User: The target is a transporter from Bacteroidota: MDIEKSFEDQVNNPMHGIKLVEILEYLYELYGWNELGDRLGINCFLNKPTFKSSLKFLRKTPWARDKVESLYLSSNKQSETIKT

The starting nanobody, numbered sequentially along its chain, is: EVQLVESGGGVVQPGGSLRLSCAASGFTFRLYRMYWYRQAAGIERELIATIKVNGIGEYVDSVKGRFTISRDNSENTMYLQMNSLRAEDTGLYYCARKDFLEGGKLYWGQGTLVTVSS

Structure prediction before any mutation:
């Protein structure tokens, strides 16, 4: 595994005070379910999505969570500076 | 726990101005759309303004052009600048944040009272 990617995953870990639910709510407000599902290839965002079902899926599905967190980083980077 | 504390309410004459503040804690404020609601006596709380994460405000028709919503993400604070106040603006003003996990329920503060009277 790439050491830089592993370090970035640790820095973006919810232990830094940002919860997965907050990330998902932020991305939902920015893109909506359809755009999220299409961009990330995540079918549960396209088929009767709820926040509860989507969070459950992401917590169990590392590849999907990685995509969500990566989109958050790119979207958040453009809209504000890295939090300190 | 989510906490929202409104302040800045008071008594003002028609045509006057007030600036309300909402101090937020217990969540990552900059990631959330925020809302202002108000409640006049005998009426259900009504949405009056909302502000997106990017700082763009949206307003109901009755306050457009008179009220300006803004936010300062570095201070975890939302504001409502109220100008050209009218008697019908009298009420308790609440800031709010949605909890989508709890079915879209709202977190509120205690409210701050605005009284517009001559």
């Amino acid at each position: 595994m790439d050491i830089e990617k592993s370090f970035e995953d640790q820095v973006n870990n919810p232990m830094h005070g940002i919860k997965l639910v907050e990330i998902l709510e932020y991305l939902y407000e920015l893109y909506g379910w359809n755009e999220l599902g299409d961009r990330l290839g995540i079918n549960c965002f396209l088929n009767k999505p709820t926040f509860k079902s989507s969070l459950k899926f992401l917590r169990k599905t590392p590849w999907a969570r990685d995509k969500v967190e990566s989109l958050y980083l790119s979207s958040n980077k453009q809209s504000e500076t890295i939090k300190t | 726990e989510v906490q929202l504390v409104e302040s800045g309410g008071g008594v003002v004459q028609p045509g006057g101005s007030l600036r309300l503040s909402c101090a937020a804690s217990g969540f990552t404020f900059r990631l959330y759309r925020m809302y202002w609601y108000r409640q006049a006596a005998g009426i259900e709380r009504e949405l009056i303004a909302t502000i997106k994460v990017n700082g763009i405000g949206e307003y109901v028709d009755s306050v457009k052009g008179r009220f300006t919503i803004s936010r300062d993400n570095s201070e975890n604070t939302m504001y409502l600048q109220m100008n050209s106040l009218r008697a019908e603006d009298t009420g308790l003003y609440y800031c709010a944040r949605k909890d989508f996990l709890e079915g879209g329920k709202l977190y509120w503060g205690q409210g701050t009272l605005v009284t517009v009277s001559s």

Model: All structures and outcomes here are computed predictions, plausible but untested by experiment.

User: Does mutating the binder's Val53 to Tyr and Asp99 to Tyr weaken the interaction?

Model: No, the predicted interaction tightens, and this mutant becomes the working design. In CDR2, Tyr53 keeps valine's contact with target Tyr26 and also reaches Leu30. In CDR3, Tyr99 removes a negative charge beside target Glu25, which gains a salt bridge to binder Arg97. Better packing, less repulsion or both may be responsible.

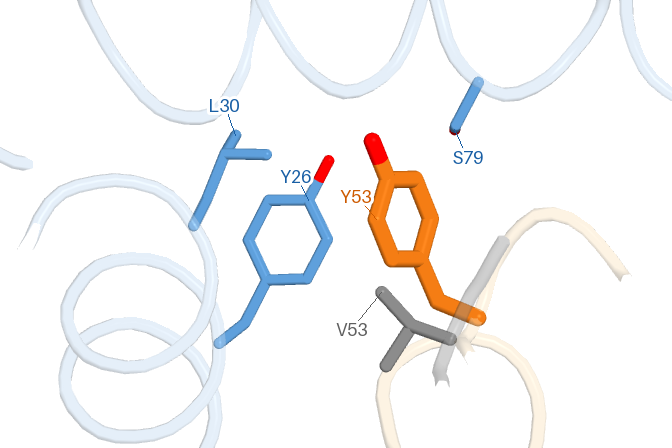
Val53 to Tyr near target Tyr26, Leu30 and Ser79, with the old side chain gray, the new one orange and target residues blue. Throughout, dashed lines are the polar contacts of just the one model drawn; the description keeps to bonds found in a majority of the models.

User: Is binding preserved, improved or reduced following Tyr32 to Lys and Tyr53 to Trp?

Model: Greatly reduced, the model predicts. In the working design, Tyr32 of CDR1 lies against target Glu22 and Glu25 and hydrogen-bonds to the latter. The mutant cannot be placed reliably, so either losing that ring or crowding position 53 could be the cause.

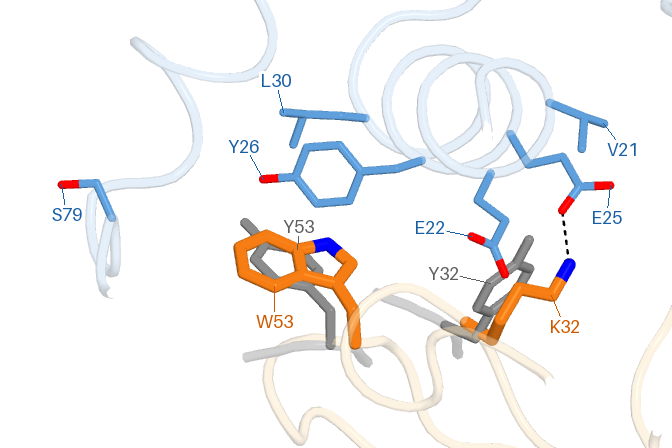
Tyr32 to Lys and Tyr53 to Trp, with target Glu22, Glu25, Tyr26 and Leu30.

User: Would a mutant with Tyr32 to Arg and Arg33 to Tyr be a stronger or weaker candidate?

Model: Weaker, it seems, with no dependable predicted pose. It gives up both the Tyr32 ring and Arg33's salt bridge to target Glu29. A positive charge at 32 apparently does not compensate, despite the acidic surroundings.

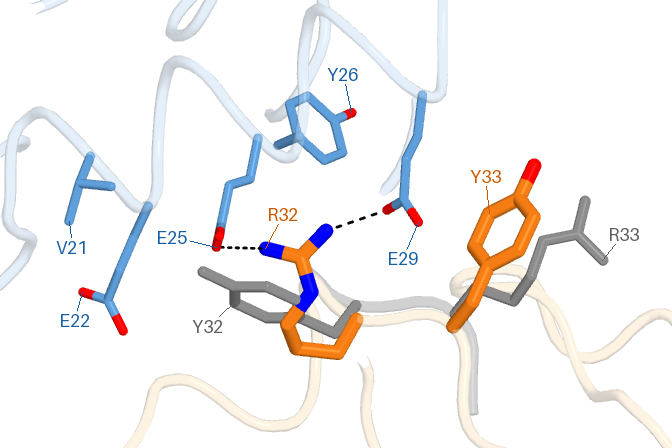
Tyr32 to Arg and Arg33 to Tyr, with target Glu22, Glu25 and Glu29.

User: How do Arg30 to Tyr and Tyr53 to Thr change affinity?

Model: They are predicted to raise it. In CDR1, Arg30's hydrogen bonds to target Tyr72 and Asn76 give way to tyrosine packing against Ser79 and Glu80. Thr53 keeps target Tyr26 but lets go of Leu30. The binder's framework also joins in: Ser70 meets target Thr84, Arg71 forms a backbone hydrogen bond with it, and Asp72 rests against target Lys83. This wider interface may explain the gain. The working design now carries Tyr30, Thr53 and Tyr99.

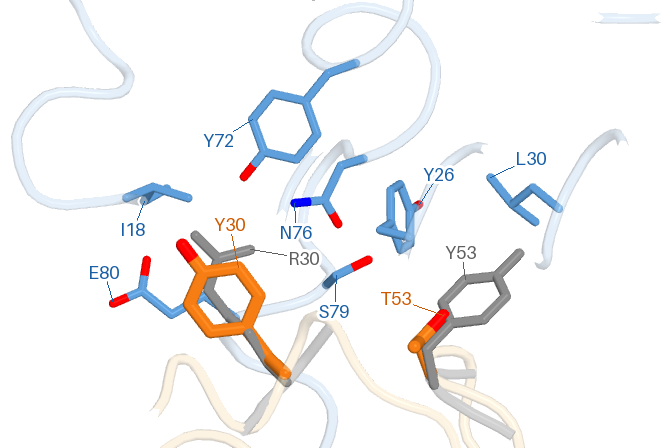
Arg30 to Tyr and Tyr53 to Thr, with target Tyr26, Tyr72, Asn76, Ser79 and Glu80.

User: Do Phe27 to Leu and Arg97 to Ser weaken the interaction?

Model: Yes, the predicted weakening is large, and the binding geometry is uncertain. Serine cannot reproduce Arg97's salt bridge to target Glu25. Phe27 only grazes target Glu22, but might support the shape of CDR1.

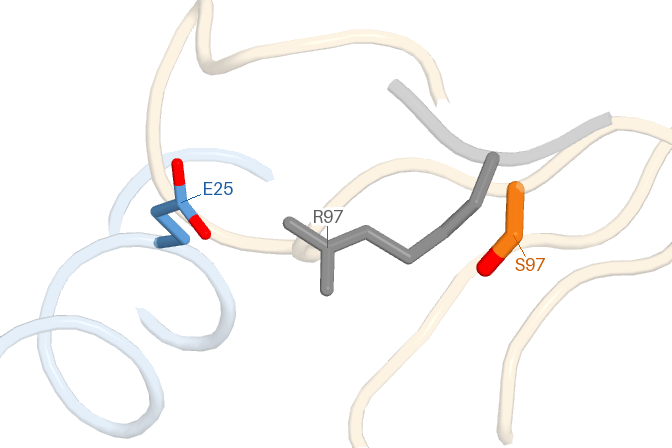
Arg97 to Ser beside target Glu25, with the mutant laid onto the working design's pose.

User: Is binding preserved, improved or reduced when Phe27 to Leu comes with Gly55 to Ser?

Model: Sharply reduced in the prediction, which settles on no clear pose. Gly55 in CDR2 only brushes target Ile82 and Thr84, so direct contacts explain little. Leu27 is shared with the previous mutant, but neither isolates its effect.

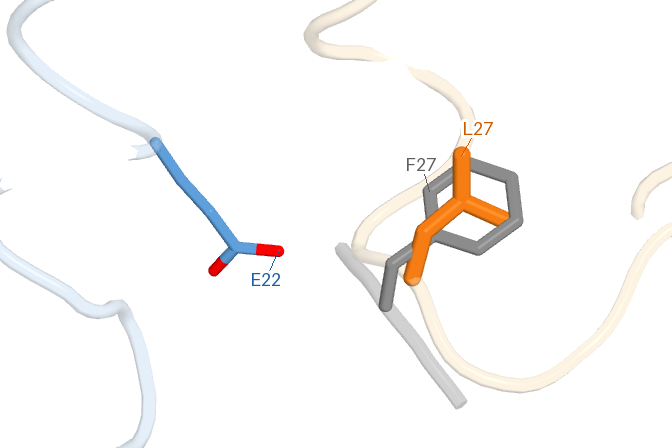
Phe27 to Leu beside target Glu22.

User: Would Tyr30 to Ser with Thr53 to Tyr make a stronger or weaker candidate?

Model: Much weaker, the model suggests. Tyr53 regains target Leu30, but Ser30 finds no lasting partner, and the framework loses its hold on target Thr84. Since Tyr53 belongs to an earlier improved mutant, suspicion falls more on losing the ring at 30.

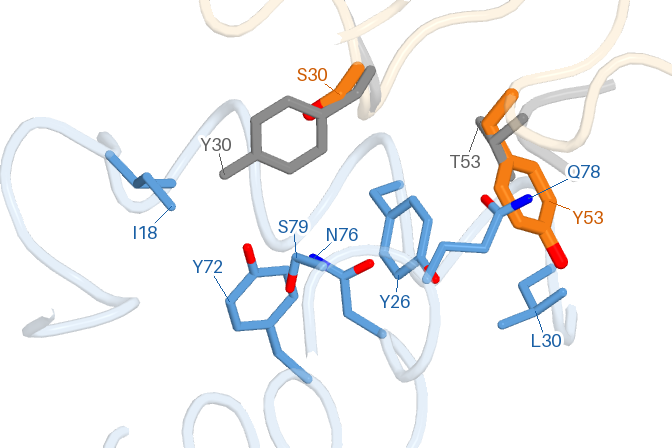
Tyr30 to Ser and Thr53 to Tyr, with target Tyr26, Leu30, Asn76 and Ser79.

User: How do Phe27 to Tyr and Tyr30 to Glu change affinity?

Model: They lower the predicted affinity. Position 27 stays marginal to the interface, while Glu30 loses the packing against target Ser79 and Glu80, and the framework again releases target Thr84. A carboxylate may be unwelcome near Glu80.

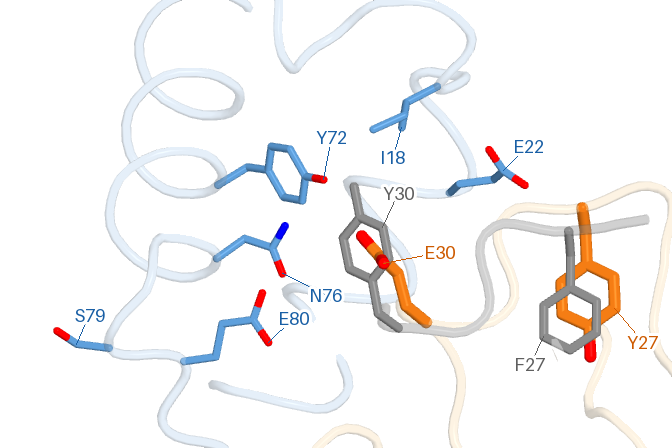
Phe27 to Tyr and Tyr30 to Glu, with target Glu22, Ser79 and Glu80.

User: Do Tyr30 to Asn and Leu31 to Phe weaken the interaction?

Model: Yes, severely, according to the model. In the working design, Leu31 nestles among target Glu22, Tyr26 and Tyr72. Phenylalanine may be too bulky there, and Asn30 removes a packing ring, but without a trustworthy pose both reasons are conjecture.

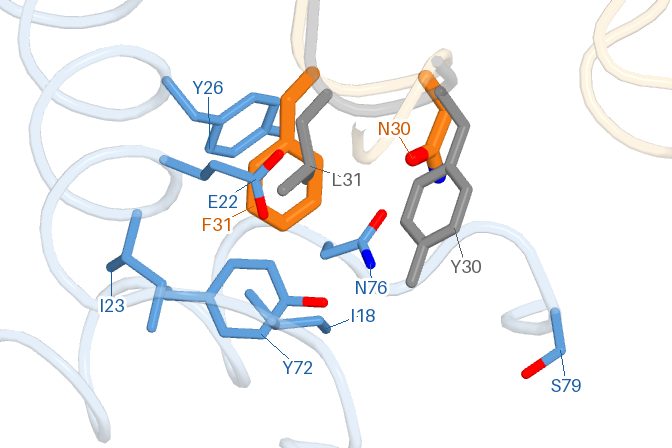
Tyr30 to Asn and Leu31 to Phe, with target Glu22, Tyr26, Tyr72 and Ser79.

User: Is binding preserved, improved or reduced following Tyr35 to Trp and Phe100 to Ser?

Model: Predicted binding is greatly reduced, and the new contacts are unresolved. Phe100 in CDR3 covers target Glu25, Tyr28, Glu29 and Phe51, whereas binder Tyr35 hardly reaches Glu29. Serine may leave that patch unsatisfied, or the larger Trp35 may disturb its neighbors.

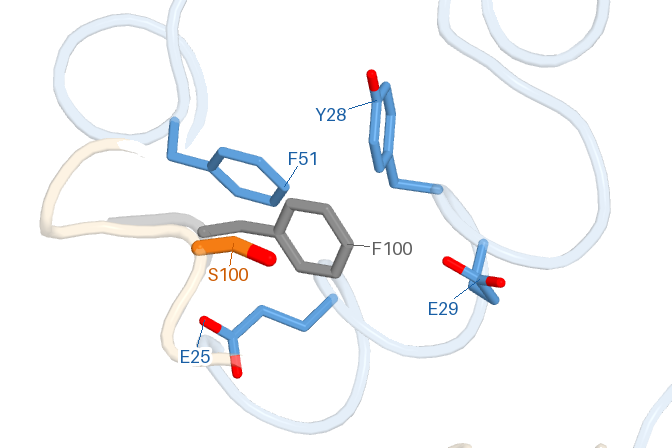
Phe100 to Ser, with target Glu25, Tyr28, Glu29 and Phe51.

User: Would Thr28 to Lys with Tyr32 to Asn give a stronger or weaker candidate?

Model: Far weaker, by prediction, with no reliable placement. Binder Thr28 hydrogen-bonds to target Glu22 through both backbone and side chain, and Tyr32 leans on the same glutamate. Replacing both plausibly loosens CDR1 from this helix.

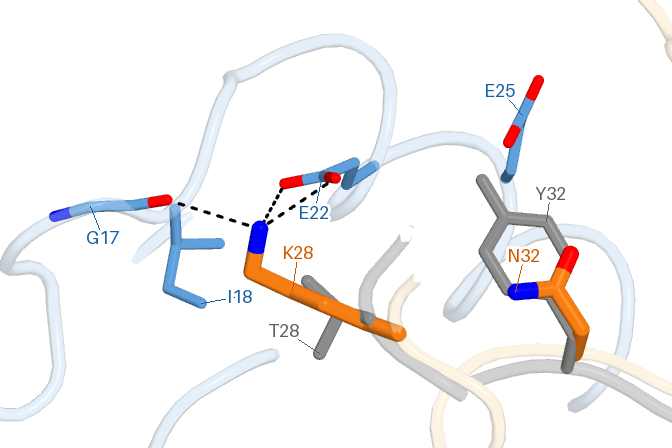
Thr28 to Lys and Tyr32 to Asn, with target Gly17, Ile18, Glu22 and Glu25.

User: How do Tyr99 to Asn and Phe100 to Asn change affinity?

Model: They raise the computed affinity. Asn100 gives up packing against target Tyr28 and Glu29 but keeps Phe51, and adds a side-chain hydrogen bond to Glu25 alongside the existing backbone one. Position 99 scarcely meets the target either way. The new bond is a plausible cause, though the mutations are not separated. Both join Tyr30 and Thr53 in the working design.

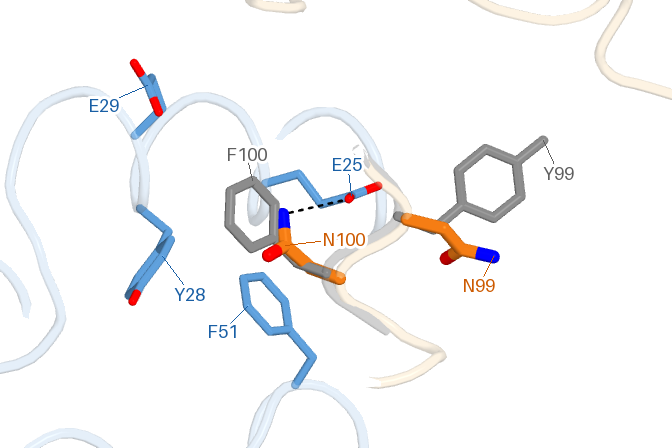
Tyr99 to Asn and Phe100 to Asn, with target Glu25, Tyr28, Glu29 and Phe51.

User: Do Thr28 to Lys and Arg33 to Asn weaken the interaction?

Model: Yes, the modelled interaction is much weaker. Lys28 trades threonine's hydrogen bonds to target Glu22 for a salt bridge and reaches the Gly17 backbone. Asn33 replaces the salt bridge to target Glu29 with hydrogen bonds. Binder Tyr30 and Asn100 gain contacts, but Leu31 loses target Tyr72, Tyr32 loses target Glu22, and Arg97 loses its bridge to target Glu25. The new contacts apparently cannot repay that disruption.

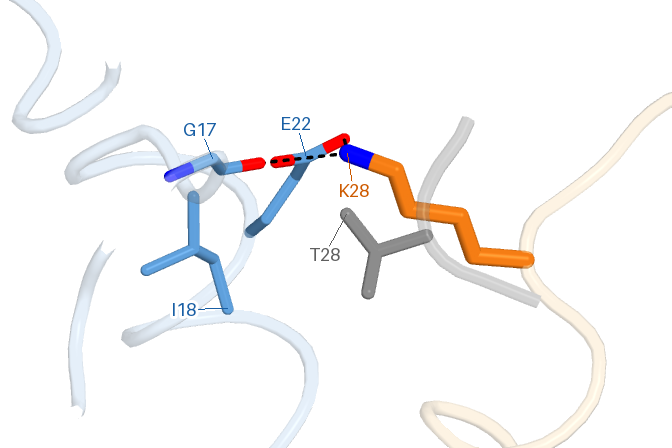
Thr28 to Lys, with target Gly17, Ile18 and Glu22.

User: Is binding preserved, improved or reduced following Phe27 to Tyr and Leu101 to Trp?

Model: It is expected to fall steeply. Leu101 in CDR3 fits among target Val21, Phe51, Lys52 and Leu55, a largely hydrophobic patch that tryptophan may overfill. No convincing pose emerges to confirm this, and Tyr27 could contribute.

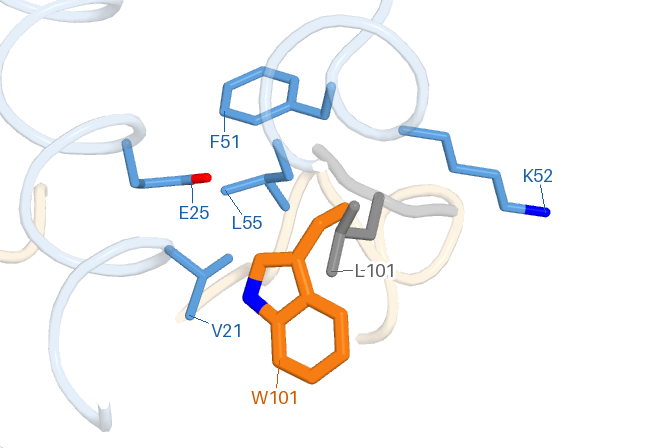
Leu101 to Trp, with target Val21, Phe51, Lys52 and Leu55.

User: Would Thr53 to Val with Leu101 to Phe be a stronger or weaker candidate?

Model: Weaker, the prediction suggests. Val53 still touches target Tyr26, and Phe101 keeps leucine's partners while adding target Glu25. Elsewhere, however, Tyr30 loses target Ser79 and Glu80, and Ser70 loses target Thr84. Accommodating the mutations may shift the whole binder.

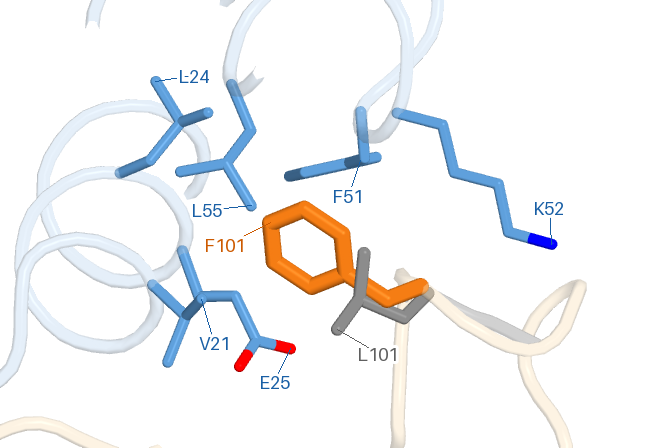
Leu101 to Phe, with target Val21, Glu25, Phe51, Lys52 and Leu55.

User: How do Asn99 to His and Asn100 to Tyr change affinity?

Model: They probably lower it, judging by the model. His99 stays peripheral. Tyr100 adds packing against target Tyr28 and Glu29 and a hydrogen bond to Glu29, but loses the side-chain bond to Glu25. Binder Arg33 also stops packing against Glu29. Bonding to Glu25 may matter more here than covering extra surface.

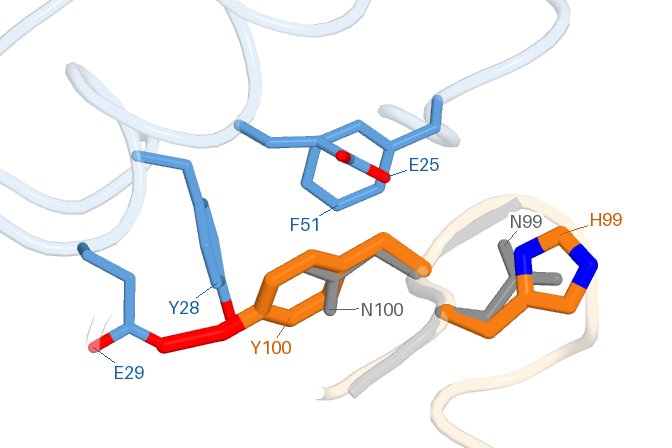
Asn99 to His and Asn100 to Tyr, with target Glu25, Tyr28, Glu29 and Phe51.

User: Which design is best overall?

Model: The working design, which differs from the start by Arg30 to Tyr, Val53 to Thr, Asp99 to Asn and Phe100 to Asn. It is predicted to be a far better binder, with a confidently modelled interface.

Its sequence is: EVQLVESGGGVVQPGGSLRLSCAASGFTFYLYRMYWYRQAAGIERELIATIKTNGIGEYVDSVKGRFTISRDNSENTMYLQMNSLRAEDTGLYYCARKNNLEGGKLYWGQGTLVTVSS

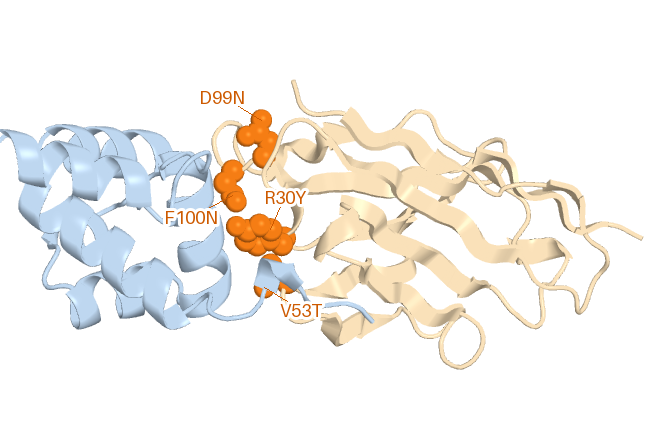
The final complex, with the target pale blue, the binder pale orange and side chains that differ from the start as orange spheres.

User: What does this target want from a binder?

Model: The predictions favor well-placed polar partners for its helical glutamates: binder Thr28 for target Glu22, Tyr32, Arg97 and Asn100 for target Glu25, and Arg33 for target Glu29. Beside these, they favor moderately sized packing residues: Leu31 against target Tyr26 and Tyr72, Thr53 against target Tyr26, and Leu101 against target Val21, Phe51 and Leu55. Tyrosine at 30 suits target Ser79 and Glu80, and accompanies a grip by framework residues 70 to 74 on the target's tail.

Because the mutations come in pairs, individual preferences remain inferences. Still, the predictions favor keeping Phe27 and the arginine salt bridges, and avoiding acids at 30 and 99, aromatic rings at 31 and 101, and positive charges at 28 and 32, however inviting the nearby glutamates look.